Scientist: The target is the ribonuclease P protein component from Flavobacteriaceae: MDQSLGIEQRLKNKILIGKLFSQGSSVSKYPLRLVYLKTEHNPETTIKVAVSVSKRSFKKAVDRNRIKRLIREVYRLNKILFTEQVAGESYAFIFLYTGREMPVFDELQNTLVKLSEKFKQQLNT

The starting nanobody, numbered sequentially along its chain, is: EVQLVESGGRLVRTGGSLRLSCAASGRTDSILGMGWFRQAPGKEREVVAAIILILGAAWHADFVKGRFTISRDNAKNTVYLQMNSLKPEDTAVYYCAAKVFSEDLDRNIFYWGQGTQVTVSS

Co-folded model of the target and the binder:
Amino acid sequence: MDQSLGIEQRLKNKILIGKLFSQGSSVSKYPLRLVYLKTEHNPETTIKVAVSVSKRSFKKAVDRNRIKRLIREVYRLNKILFTEQVAGESYAFIFLYTGREMPVFDELQNTLVKLSEKFKQQLNT
Amino acid sequence: EVQLVESGGRLVRTGGSLRLSCAASGRTDSILGMGWFRQAPGKEREVVAAIILILGAAWHADFVKGRFTISRDNAKNTVYLQMNSLKPEDTAVYYCAAKVFSEDLDRNIFYWGQGTQVTVSS
Repeated sequence: MDQSLGIEQRLKNKILIGKLFSQGSSVSKYPLRLVYLKTEHNPETTIKVAVSVSKRSFKKAVDRNRIKRLIREVYRLNKILFTEQVAGESYAFIFLYTGREMPVFDELQNTLVKLSEKFKQQLNT
Repeated sequence: EVQLVESGGRLVRTGGSLRLSCAASGRTDSILGMGWFRQAPGKEREVVAAIILILGAAWHADFVKGRFTISRDNAKNTVYLQMNSLKPEDTAVYYCAAKVFSEDLDRNIFYWGQGTQVTVSS
């Protein structure tokens, strides 16, 4: 399963971007936001993940890339919290960092756990 | 809240060009994406083009690809729709939309402009 960000390729898919805008949903727990969209079933991938950090909040690319790598690591170690909720359906995920300061691993992990609970609640709505 | 102000809709001849603009104001830091929808008489509103601001990614519906281009002014939270090679089938009210995550409601909502009429004559 490709956990790296092949989502650039998939987000260049015209249909996915339009559906993300028109139909995508979100859940938020500061300093993370998850934007997600159920996609057509793809047996090669269950959840495709991208991470974004605002250039307005972090002017230096090295800082943005450091935040992105940290979020990807936290997700990789905790992805079961999300994959078990989607039951084999395919999704596109975008994690947005909405914080104003450099994050710390333990804080992001706690946030991601809470975010997964909000994701679960929103799916059952 | 987010407010959207569209401008630029008018009457043009087939084959002509037109540029629509949409300026977003208010709590614009919460905008996830902006785009254009249109609604022709007797038809449902349909998405024409969108830009996902956090990705810098633009998308265009197949029925306008190659003729319409969405773009963004990074400094002003303003999006544009450049419309070239206009056809009578493009006649519609064009609406600007902003997709916003509402922390109060814990979900996405759309804000809409008032709409601007584009009429393409033979």

Colleague: All structures and binding effects here are computed, not measured in a laboratory.

Scientist: What does D29W, in the binder's CDR1, do?

Colleague: Its predicted effect is neutral. Neither the acidic nor the aromatic version has a reliable placement on the target, so there are no contacts to compare. The starting design remains the parent.

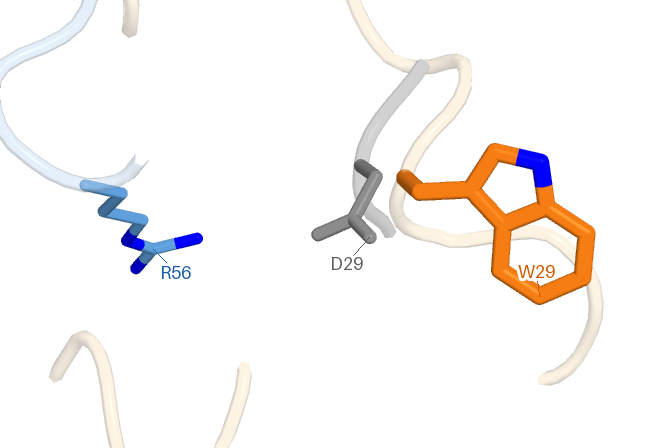
D29W with target R56, showing the old side chain in gray, the new one in orange and the target in blue. These views use one predicted model apiece and draw its polar contacts as dashes; some don't hold up in repeat predictions, and the text doesn't count them.

Scientist: What about W59L/F110Y, in CDR2 and CDR3?

Colleague: The pair is computed to be unfavorable and is dropped. It shrinks one side chain and adds a hydroxyl to another, but with both poses uncertain, contacts cannot explain the decline.

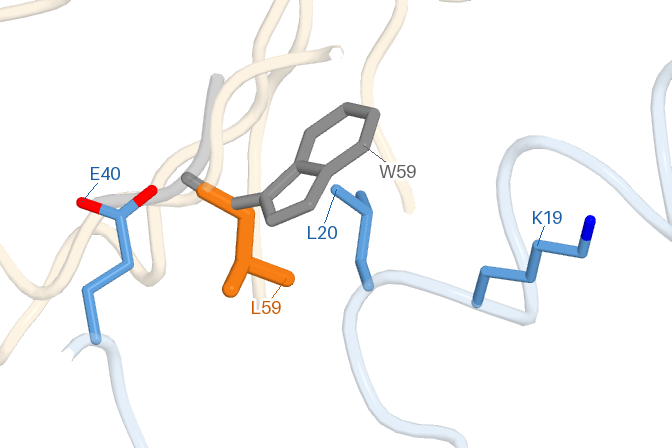
W59L with target K19, L20 and E40, the parent overlaid on the variant's pose.

Scientist: And F101H, in CDR3?

Colleague: It is predicted to improve binding greatly, and this variant becomes the parent. A well-defined pose emerges, with H101 lying against target S26, V27, S28 and R33 and hydrogen-bonding to S26. Histidine keeps a flat ring but adds polar nitrogens, which plausibly suits this serine-rich strand.

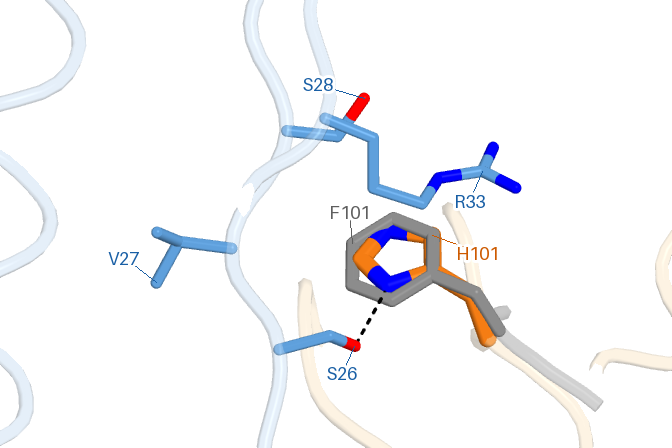
F101H with target S26, V27, S28 and R33.

Scientist: How does S30N/K99L fare, in CDR1 and CDR3?

Colleague: The predicted effect is strongly positive, so both substitutions join the parent. Binder K99 rests on target F21 and hydrogen-bonds to the backbone of L20, F21 and G24. Leucine keeps only the F21 contact, perhaps sparing the cost of burying a charge. Binder S30 has no consistent partner, while N30 grazes target R33. Binder L32 also gains contact with target V35, and binder I52 with target L20. Neither substitution can take sole credit.

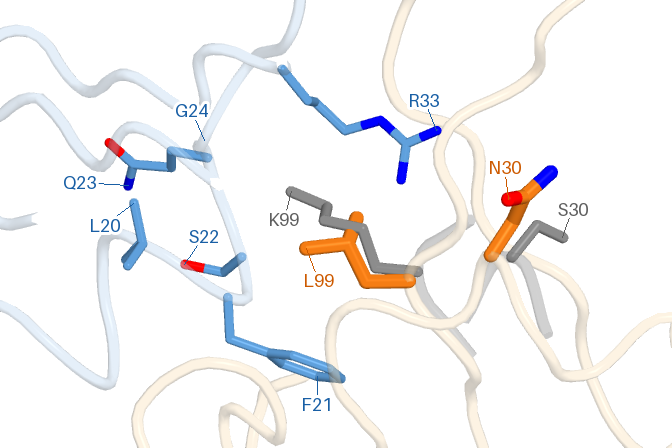
S30N/K99L with target L20, F21, G24 and R33.

Scientist: What happens with L32I/V100A, in those same loops?

Colleague: It is predicted to be very harmful, and the parent stays. Binder L32 sits against target V35, V100 has no lasting contact, and the variant loses its defined pose. Isoleucine's earlier branch might fit poorly, or alanine might weaken CDR3's internal support.

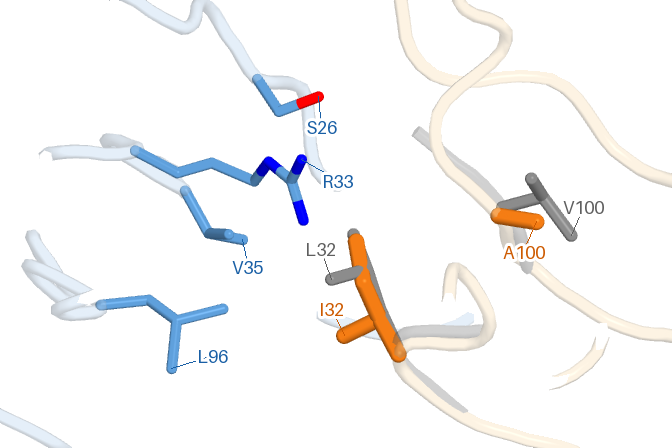
L32I/V100A overlaid on the parent's pose, with target S26, R33, V35 and L96.

Scientist: And A58T, in CDR2?

Colleague: It is predicted to be harmless but brings no gain, so it is not kept. Either side chain only brushes target I17, suggesting that this position contributes little.

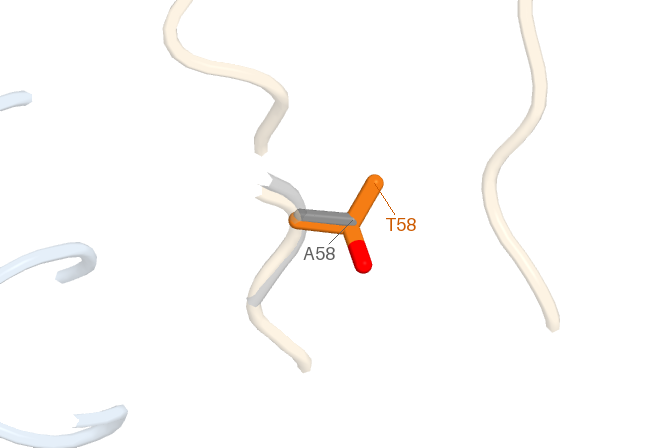
A58T, with no target residue near enough to draw.

Scientist: What does V100A/S102D do to CDR3?

Colleague: It is predicted to impair binding severely and is discarded. Neither original residue steadily touches the target, so direct contacts don't explain why the pose becomes uncertain. Both variants containing V100A fare badly, hinting that valine supports the loop, but that substitution is never isolated.

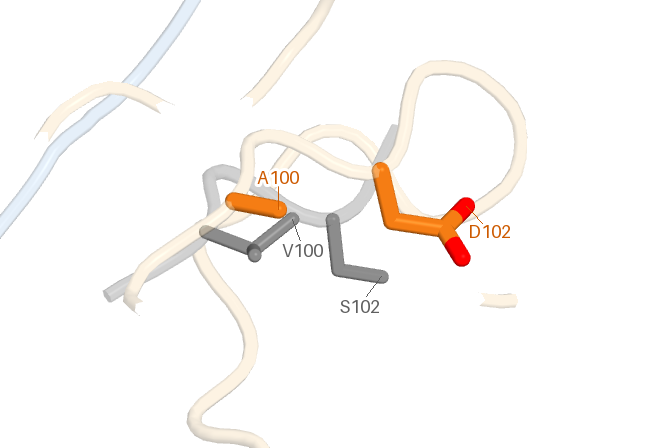
V100A/S102D overlaid on the parent's pose, with no target residue near enough to draw.

Scientist: How about W59M/E103I, in CDR2 and CDR3?

Colleague: That is computed to be highly unfavorable, leaving the parent unchanged. Binder W59 covers target K14, I17 and G18 and hydrogen-bonds to the K14 backbone, while binder E103 forms a salt bridge with target R33. Methionine lacks the ring NH and isoleucine lacks the charge. Either loss could explain why no reliable pose remains.

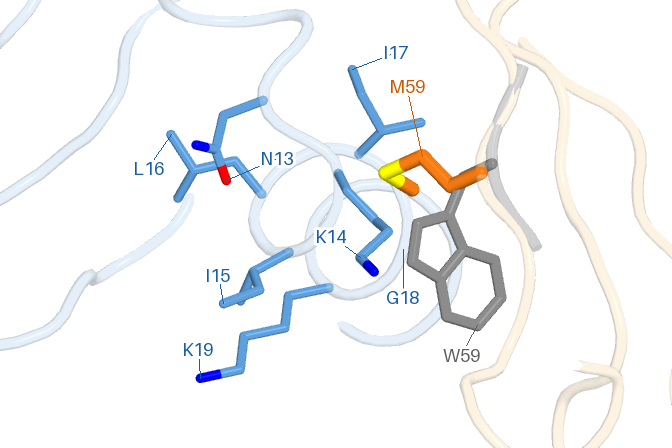
W59M overlaid on the parent's pose, with target residues N13 through K19.

Scientist: And L32M/L55D, in CDR1 and CDR2?

Colleague: The predicted effect is strongly negative, and neither is kept. The parent's L32 and L55 meet target V35 and I94, respectively, whereas the variant cannot be placed with confidence. A carboxylate beside hydrophobic I94 is a likely problem, though methionine may contribute.

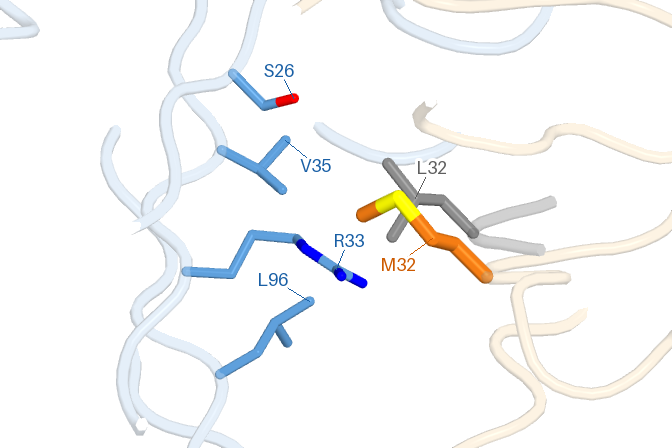
L32M with target S26, R33, V35 and L96.

Scientist: What about L99K/H101F, restoring two starting residues?

Colleague: This is predicted to be very harmful, so L99 and H101 stay. Lysine regains its backbone hydrogen bonds, while phenylalanine touches the same residues as histidine without bonding to target S26. Binder V47, A57 and D106 also lose their respective contacts with target F21, I17 and V27, suggesting a wider loosening.

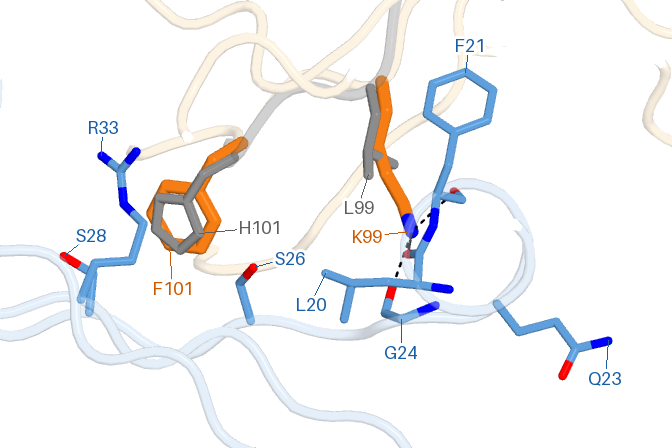
L99K/H101F with target L20, F21, G24, S26, S28 and R33.

Scientist: What does N30W do in CDR1?

Colleague: It is predicted to impair binding greatly and is set aside. Where asparagine skims target R33, tryptophan contacts target S52, V53, S54 and L96 and hydrogen-bonds to S52. However, the binder sits differently, so these contacts may come at the expense of a better overall fit.

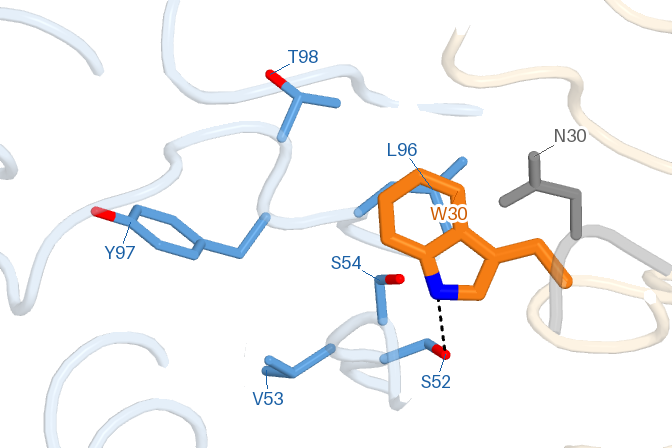
N30W with target S52, V53, S54 and L96, the parent overlaid on the variant's pose.

Scientist: And L99R, in CDR3?

Colleague: Arginine is computed to be highly unfavorable, and leucine stays. Arginine still touches target F21 and adds hydrogen bonds to the backbone of F21, S22 and G24. As with lysine, those bonds may not repay the cost of stripping water from a charged group.

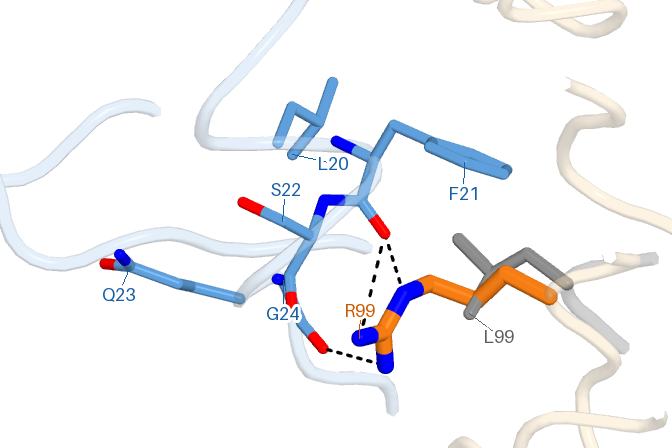
L99R with target residues L20 through G24.

Scientist: How does G35E fare, in CDR1?

Colleague: Its predicted effect is sharply negative, so it is dropped. Binder G35 lies just within reach of target F21, and with glutamate the pose becomes unreliable. There is probably little room for a long, charged side chain beside that ring.

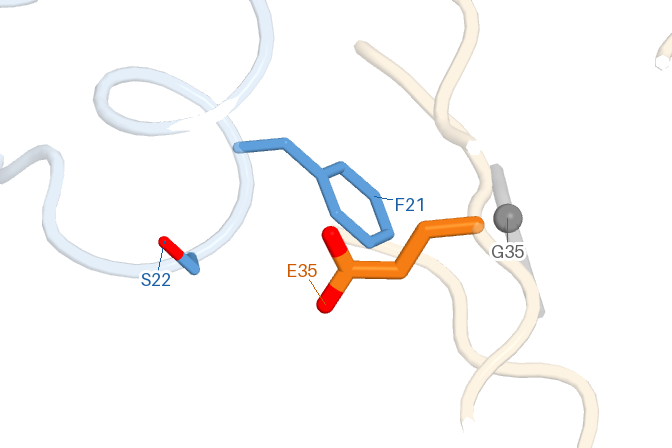
G35E overlaid on the parent's pose, with target F21 and S22.

Scientist: What about H101E, in CDR3?

Colleague: It is predicted to be very harmful, and histidine is retained. Although target R33 offers a positive charge nearby, the variant has no dependable pose. Glutamate presumably cannot replace a ring that both lies along the target strand and bonds to S26.

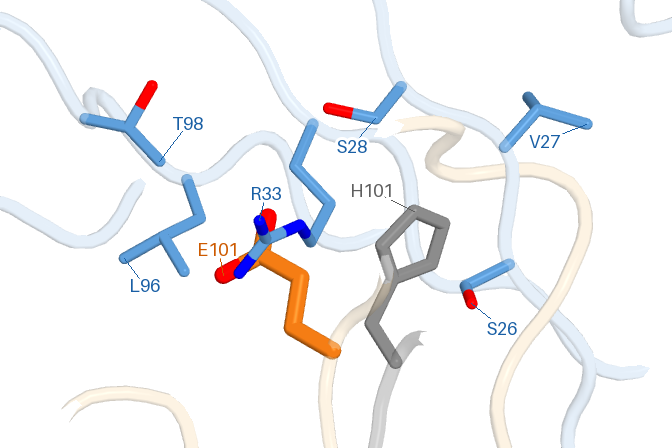
H101E overlaid on the parent's pose, with target S26, V27, S28 and R33.

Scientist: And G33S, in CDR1?

Colleague: That is predicted to impair binding severely, so glycine stays. Binder G33 makes only glancing contact with target F21, yet serine leaves the placement uncertain. Even a small side chain may crowd this spot, or the backbone may need glycine's flexibility.

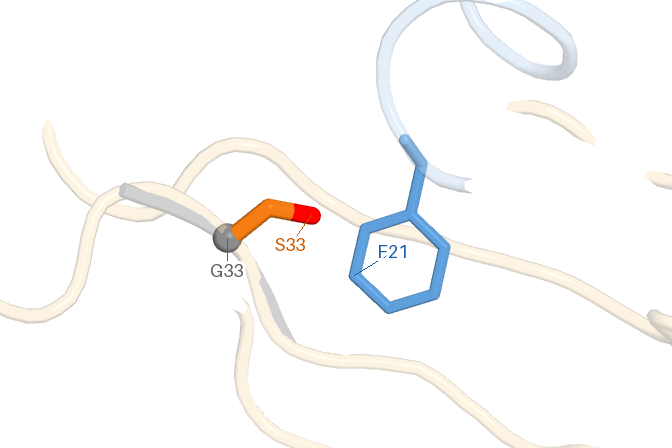
G33S overlaid on the parent's pose, with target F21.

Scientist: What does I54P/A57G do in CDR2?

Colleague: It is computed to be about neutral, and the parent stands. Binder I54 contacts target V35, I94 and L96. Proline keeps L96 and the backbone hydrogen bond to target S52, while glycine loses most of alanine's contact with target I17. That packing may be dispensable, or the substitutions may offset each other.

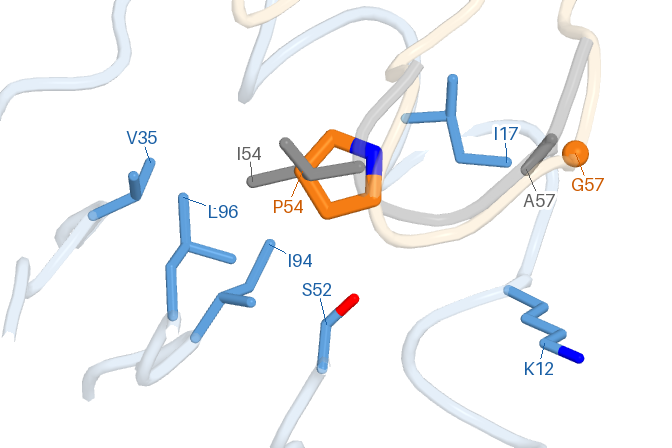
I54P/A57G with target I17, V35, S52, I94 and L96.

Scientist: Which design is best overall?

Colleague: S30N/K99L/F101H, which is predicted to improve binding greatly over the start and has a confidently modelled interface: EVQLVESGGRLVRTGGSLRLSCAASGRTDNILGMGWFRQAPGKEREVVAAIILILGAAWHADFVKGRFTISRDNAKNTVYLQMNSLKPEDTAVYYCAALVHSEDLDRNIFYWGQGTQVTVSS

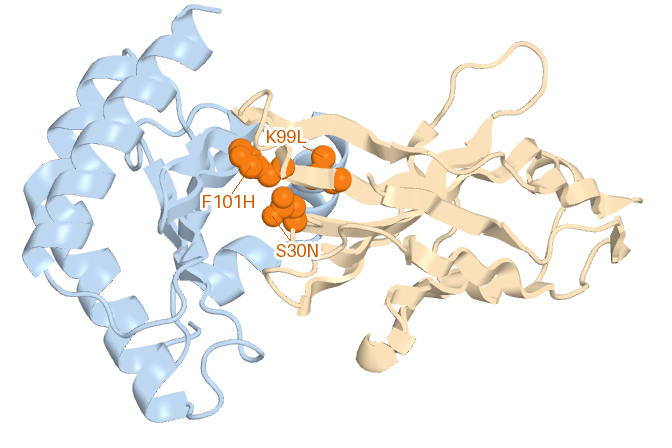
The final complex, with the target in pale blue, the binder in pale orange and the side chains changed from the start as orange spheres.

Scientist: So what does this target want from a binder?

Colleague: The predictions favor a hydrophobic cradle around target F21, formed by binder F37, V47, A50, I52, L99 and F110, with glycines at 33 and 35. Nonpolar side chains at binder 32, 54 and 55 cover target V35, I94 and L96, while binder W59 lies on the helix bearing K14 and I17.

On the polar side, they favor a hydrogen-bonding ring, histidine, at binder 101 against target S26. Binder N108 also bonds to S26, and acidic binder E103 and D106 pair with target R33 and K118, although these three are never varied alone.

They argue against positive charge at binder 99, glutamate at 35 or 101, serine at 33 and tryptophan at 30, and less certainly against charge at 55 or trimming V100. Extra hydrogen bonds and contacts do not by themselves improve predicted binding, particularly when they bring charge against target F21 or shift the pose.